# Minibinder substitutions against a rhodanese-related sulfurtransferase

The target is a rhodanese-related sulfurtransferase from Gammaproteobacteria, possibly a single domain of the protein.

Target sequence: MHSTVVRPKPATSAEALAHFQRLMAFETDCWDVHYALNHNLQDFVLLDVRSLDTAKKGYIAGATLLPYPTINETTLSSYPDDTVFVVYCAGPHCNATEKAAVKLARLGRAVKKMIGGVTGWIDEGFELISDV

Starting minibinder: HRHRHHRRRRGENRREAERLFREKRREFERLAREAREGAERGDERPYSELLLFGRAVRRMLRRRFRGDRDMLEYIQEEYQQNVNV

Backbone model:
């Protein structure tokens, strides 16, 4: 019998080495994003990939609201090919961020996730704006 | 009296944070050198180590001074300077 911690089994050691050595190539955090937004250093497009109903109740000023199911060539067509996307959703237990990142990567787009999502943003004391 | 005590505590927090960053300066400088050398050869893994270290120091300090808004801003600025290589 195996616990749900070790089933499914972990990635191979080689895969784990590559992943953890390059972790910062996949991730950023709320503090670095907040700093960039507030210091005129925004060299990325920030995407809130939650449902519109949820996002309109509170999202990051400067984010584009783009639910992950709607990500495709058409919705991305206005963004230059060299755009760096940063995606976030509700928090550490929301997998919409990974789903959005997979879609962006399949379309050849540069992407990182902002770890912590809205939960992490609020925990750091950062403000949200709302459409409602 | 409360005003004077509050100002003293803020000054103490600033000096404590400066001391803690100073204690970490040698490691920041080592990692910064490795990050610059790595970048010259197209290897960003050393820069990732610098970021991980810097974020750990930032987390420790932000927890230590939680609730002190001026200190949290200072900590972020110092973090940014240390990882900007």
């Amino acid at each position: 019998m195996h616990s749900t911690v070790v089933r499914p089994k972990p990635a191979t050691s080689a895969e784990a080495l590559a992943h953890f050595q390059r972790l910062m190539a996949f991730e950023t955090d709320c503090w670095d994003v907040h700093y960039a937004l507030n210091h005129n250093l925004q060299d990325f497009v920030l995407l809130d990939v939650r449902s519109l109903d949820t996002a309109k109740k509170g999202y990051i000023a400067g984010a584009t609201l783009l639910p992950y199911p709607t990500i495709n060539e058409t919705t991305l067509s206005s963004y230059p090919d060299d755009t760096v996307f940063v995606v976030y959703c509700a928090g550490p237990h929301c997998n919409a961020t990974e789903k959005a990142a997979v879609k962006l990567a399949r379309l050849g787009r540069a992407v990182k996730k902002m770890i912590g999502g809205v939960t992490g943003w609020i925990d750091e004391g950062f403000e949200l704006i709302s459409d409602v | 009296h409360r005003h004077r005590h509050h100002r003293r505590r803020r000054g103490e927090n600033r000096r404590e944070a400066e001391r803690l960053f100073r204690e970490k300066r040698r490691e920041f400088e080592r990692l910064a050198r490795e990050a610059r050398e790595g970048a010259e050869r197209g290897d960003e893994r050393p820069y990732s180590e610098l970021l991980l270290f810097g974020r750990a120091v930032r987390r420790m300090l932000r927890r230590r001074f939680r609730g002190d808004r001026d200190m949290l801003e200072y900590i972020q600025e110092e973090y940014q300077q240390n990882v900007n290589v």

All structures and outcomes here are computed predictions, and none has been measured.

## L51M/L52K

With L51M/L52K, predicted affinity falls. Both leucines sit in binder helix 2 and pack against target M24, whereas the variant cannot be placed reliably. A charged lysine probably suits this nonpolar contact poorly, though the methionine may share the blame.

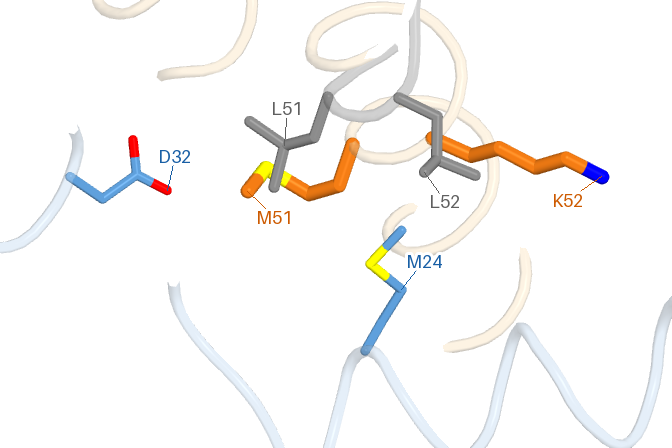
L51M/L52K with target M24 and D32, showing old side chains in gray, new ones in orange and target residues in blue. Only one of the repeated predictions is pictured each time, with dashes for its possible hydrogen bonds; the text goes by what most predictions agree on, which may be fewer bonds.

## S48T/Q81R

S48T/Q81R ranks about level with the starting design, which remains the running best. In helix 2, threonine lies against target M24 just as serine does, so the extra methyl group appears tolerated. Position 81, in helix 3, makes no lasting contact with either side chain.

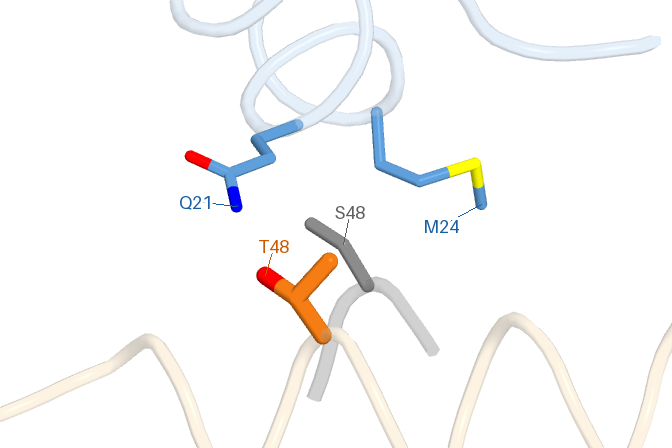
S48T with target Q21 and M24.

## R58V/R59L

The predicted effect of R58V/R59L is negative. From helix 2, R58 forms salt bridges to target D29 and D32 and rests against target W31, which R59 only grazes. The variant has no dependable binding mode, plausibly because valine cannot pair with the aspartates.

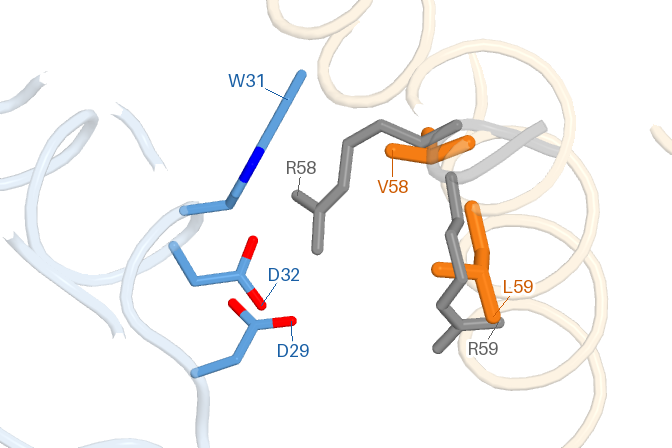
R58V/R59L with target D29, W31 and D32.

## L52F/L72A

L52F/L72A ranks higher and becomes the running best. The larger aromatic side chain at 52 reaches target L23 as well as M24. In helix 3, L72 has no steady partner, yet A72 packs against target W31, perhaps because a small side chain lets the helix approach the ring. Either substitution could account for the gain.

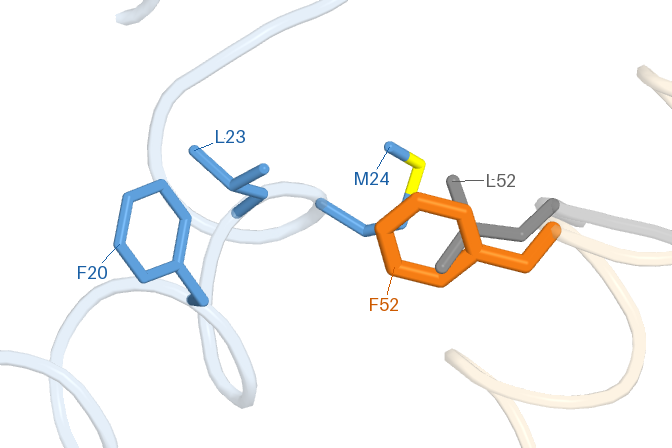
L52F with target F20, L23 and M24.

## R58H/R62W

Predicted affinity falls sharply with R58H/R62W. In the running best, both helix 2 arginines lie against target W31, with R58 pairing with target D29 and D32, and R62 with target E124. No reliable complex emerges for the variant. Histidine is shorter and mostly neutral, so it is probably a poor stand-in for R58, and tryptophan may add crowding.

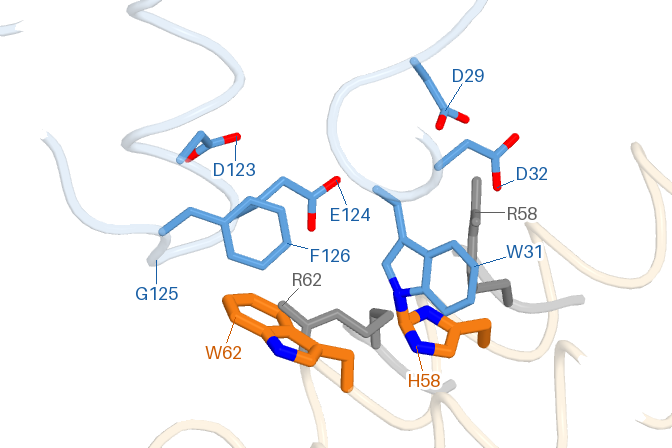
R58H/R62W with target D29, W31, D32 and E124.

## Q76Y/Q80V

Q76Y/Q80V is expected to hurt. In helix 3, Q76 packs against target W31 and Y35 and hydrogen-bonds to target D32, while Q80 also leans on Y35. The variant's placement is uncertain. Tyrosine may be too bulky between the aromatic rings, but its effect cannot be separated from that of valine.

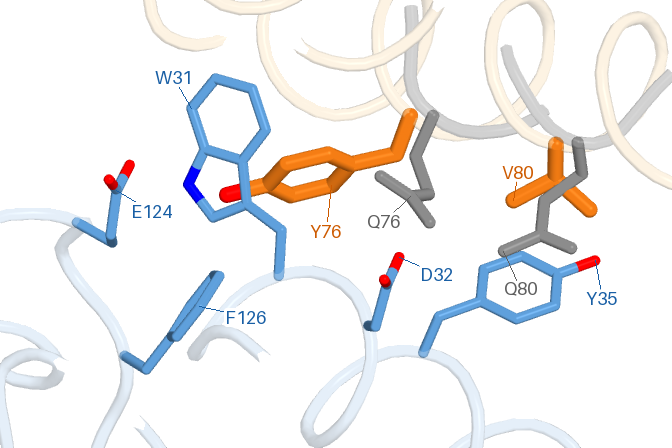
Q76Y/Q80V with target W31, D32 and Y35.

## R59D/R62V

By the model, R59D/R62V is more likely to bind, and both substitutions join the running best. V62 keeps the packing against target W31 but gives up the salt bridge to target E124. R59 has no steady contact, and D59 puts a negative charge near target D29, normally a liability.

Elsewhere, binder Q76 gains a hydrogen bond to the W31 backbone and binder R55 packs against D29, while binder F52 leaves target M24. A better-seated binder might explain the gain, but the substituted residues' own contacts do not.

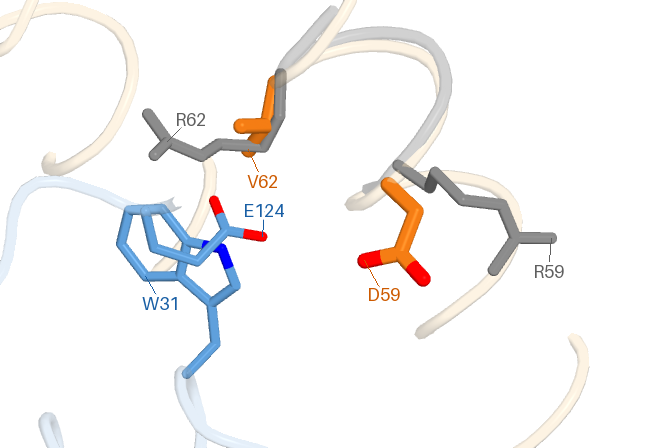
R59D/R62V with target W31 and E124.

## Q76R/Q80K

Q76R/Q80K ranks far lower than the running best. Both glutamines now hydrogen-bond to target D32 and pack against target Y35, and Q76 also holds the ring and backbone of target W31. The variant yields no trustworthy complex. Although D32 is acidic, the longer, positive side chains apparently cannot reproduce the fit of the amides.

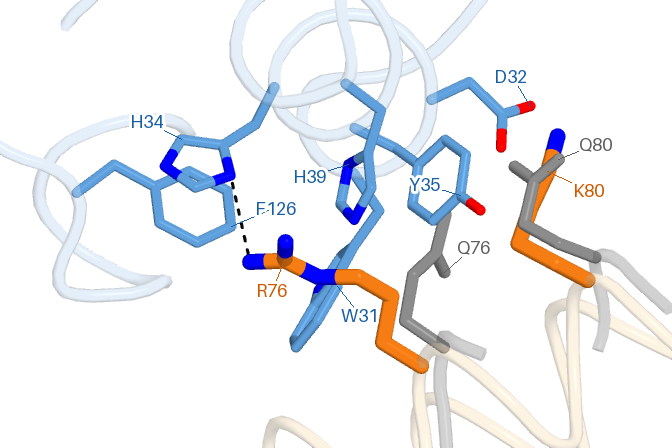
Q76R/Q80K with target W31, D32 and Y35.

## Q76E/Q80R

The predicted effect of Q76E/Q80R is strongly negative. The same glutamine contacts are at stake, and the model cannot settle on a placement. Glutamate has the shape of glutamine but cannot donate hydrogen bonds to target D32 or the W31 backbone. That may contribute, along with the longer side chain at 80.

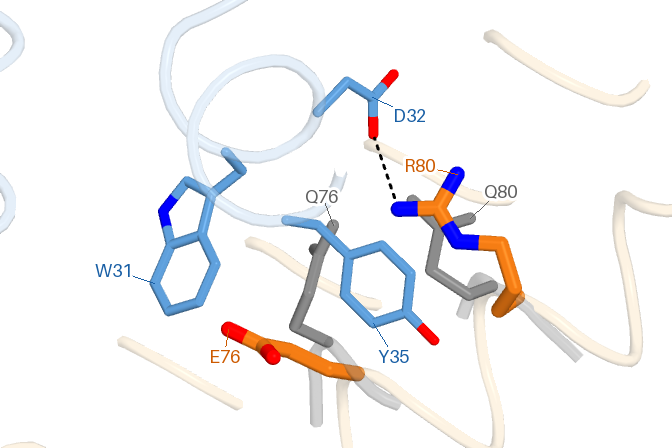
Q76E/Q80R with target W31, D32 and Y35.

## A72V/Q80A

A72V/Q80A lowers predicted affinity. V72 still touches target W31 and A80 still touches target Y35, but the hydrogen bonds from both positions 76 and 80 to target D32 disappear. This may leave the aspartate less well satisfied, and the return of binder F52 to target M24 does not make up the difference.

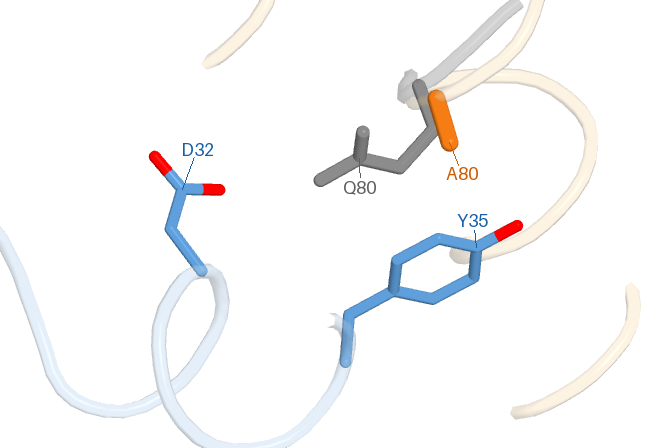
Q80A with target D32 and Y35.

## R58Q/R69K

R58Q/R69K is much less likely to bind, by the model. Glutamine cannot form the salt bridges of R58 to target D29 and D32, and lysine replaces a helix 3 arginine that hydrogen-bonds to the backbone of target E124. No convincing complex is found. As with valine and histidine at 58, the missing positive charge is a likely cause, though R69K may contribute.

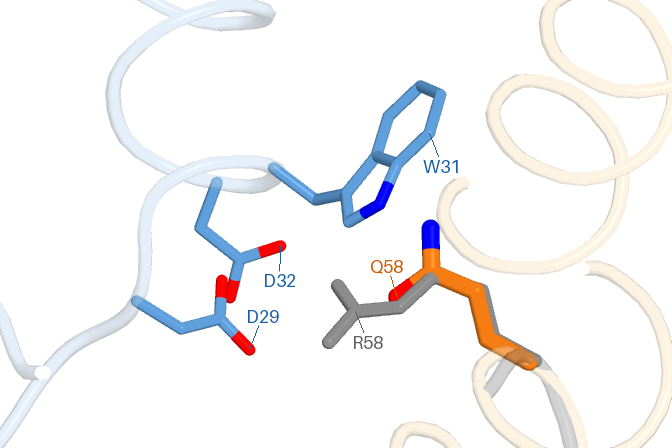
R58Q, laid onto the earlier design's pose, with target D29, W31 and D32.

## N13Y/Q80R

N13Y/Q80R ranks lower. Position 13, in helix 1, has no steady target contact before or after. R80 keeps the packing against target Y35 but hydrogen-bonds to that tyrosine instead of target D32, and binder E77 stops packing against Y35. Arginine thus fits here, but may disturb its neighbor.

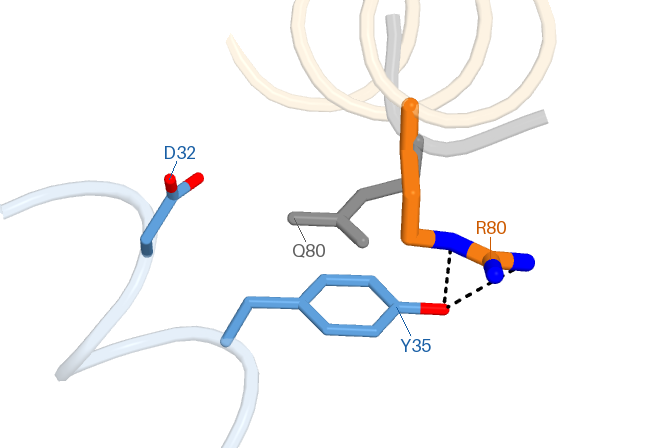
Q80R with target D32 and Y35.

## R66Y/R69L

R66Y/R69L is expected to hurt binding. Loop position 66 has no steady partner with either residue. Leucine cannot make the hydrogen bond from R69 to the backbone of target E124 and only brushes that residue. Binder Q76 also loses its bond to the backbone of target W31, suggesting that helix 3 is less firmly anchored.

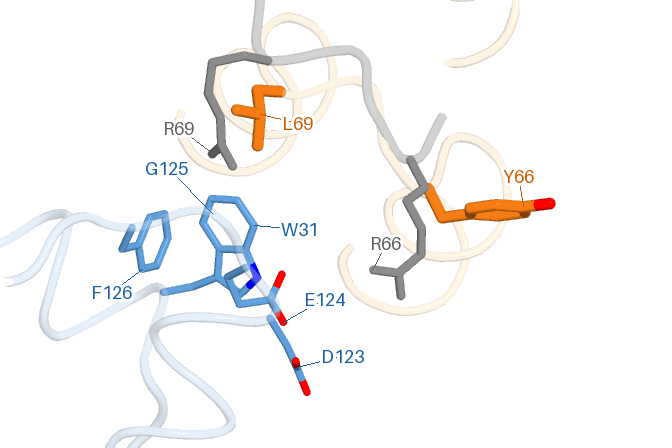
R66Y/R69L with target W31 and E124.

## Q76E/Q80E

Predicted affinity falls with Q76E/Q80E. E76 still packs against target W31 and Y35 and finds the Y35 backbone, but the hydrogen bonds to target D32 and the W31 backbone are gone. E80 stays on Y35 while setting a negative charge beside D32. Replacing hydrogen-bond donors with carboxylates probably works against this acidic site.

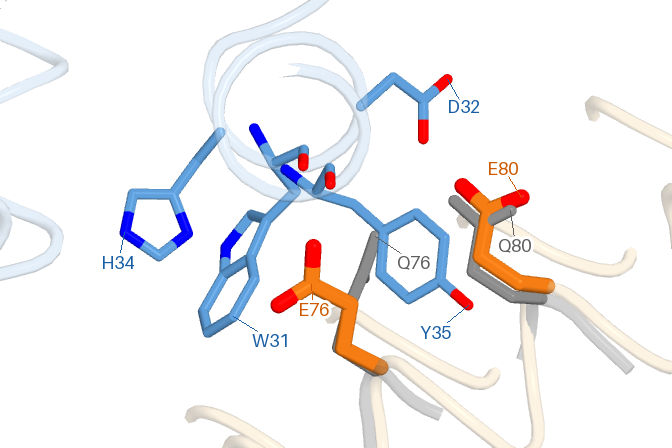
Q76E/Q80E with target W31, D32 and Y35.

## Y79H/Q80V

For Y79H/Q80V, the predicted effect is negative. Y79, in helix 3, packs against target D32 and hydrogen-bonds to it, whereas the shorter histidine hardly reaches it. V80 keeps the contact with target Y35 but cannot bond to D32. The likely cost is that neither position now gives the aspartate a polar partner.

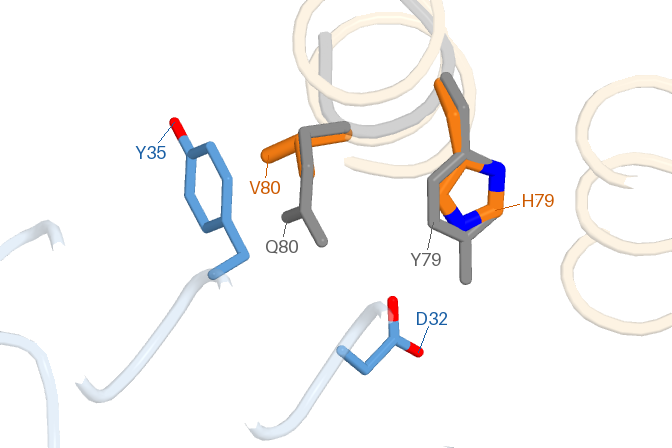
Y79H/Q80V with target D32 and Y35.

## Y79K/N82L

Y79K/N82L ranks far higher and takes over as the running best. K79 replaces the tyrosine's hydrogen bond and packing with a salt bridge to target D32, while position 82, in helix 3, has no steady contact either way. Binder F52 returns to target M24, and binder Q80 loses its bond to D32, which is evidently dispensable here. The new charge pair is the most plausible explanation, although Y79K is not tested alone.

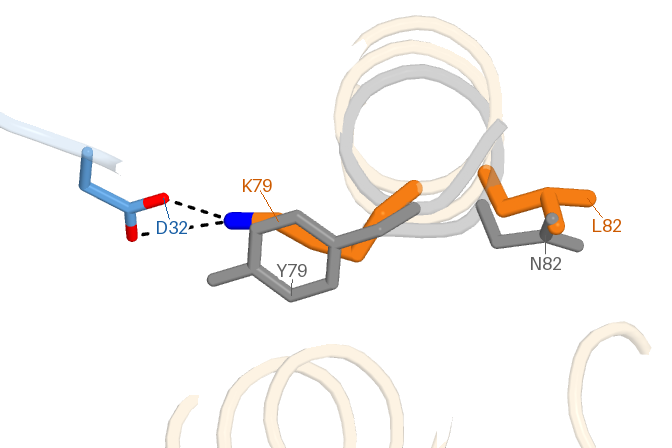
Y79K/N82L with target D32.

## R25A/E78T

With R25A/E78T, predicted affinity drops steeply. Neither R25 in helix 1 nor E78 in helix 3 has a steady target contact, yet the variant can no longer be placed reliably. The contacts do not explain this, and an effect on the binder's own fold is only a possibility.

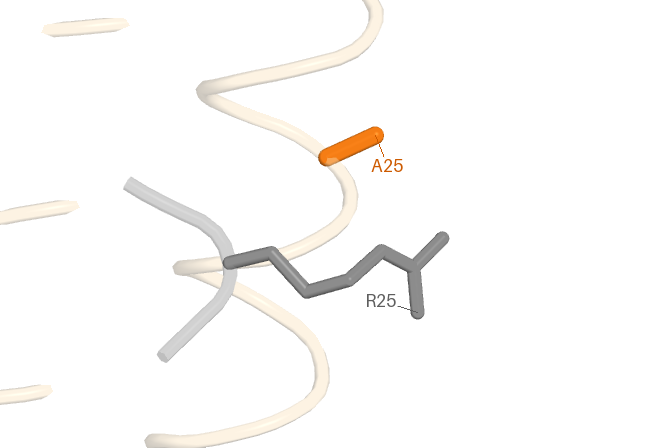
R25A, laid onto the earlier design's pose, with no target residue near enough to be drawn.

## The final design

The best design carries L52F/R59D/R62V/L72A/Y79K/N82L. It ranks far higher than the start, and its interface is predicted with confidence.

Final sequence: HRHRHHRRRRGENRREAERLFREKRREFERLAREAREGAERGDERPYSELLFFGRAVRDMLVRRFRGDRDMAEYIQEEKQQLVNV

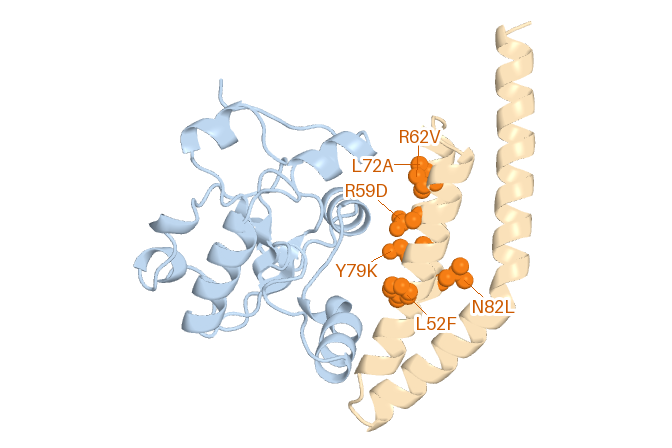
The final complex, with the target in pale blue, the binder in pale orange and side chains that differ from the start as orange spheres.

## What this target wants from a binder

The predictions favor positive charge aimed at target D29 and D32, supplied by binder R55, R58 and K79. Every variant that replaces R58 ranks lower, and the largest gain includes lysine at 79.

They also favor nonpolar packing at two sites. Target M24 is covered by binder S48 (threonine is tolerated), L51 and F52, and target W31 takes compact side chains at V62 and A72.

Along helix 3, the model prefers glutamine at 76, where a neutral amide packs against target W31 and Y35 and bonds to D32 and the W31 backbone. Binder E77 and Q80 complete the contact with Y35, and no variant replacing Q80 or R69 ranks higher.

The predictions argue against lysine at 52, charged or bulky residues at 76, and glutamate at 80. Positions outside the interface, such as 25 and 78, should not be assumed free to change. Because all substitutions come in pairs, each single-position preference remains an inference.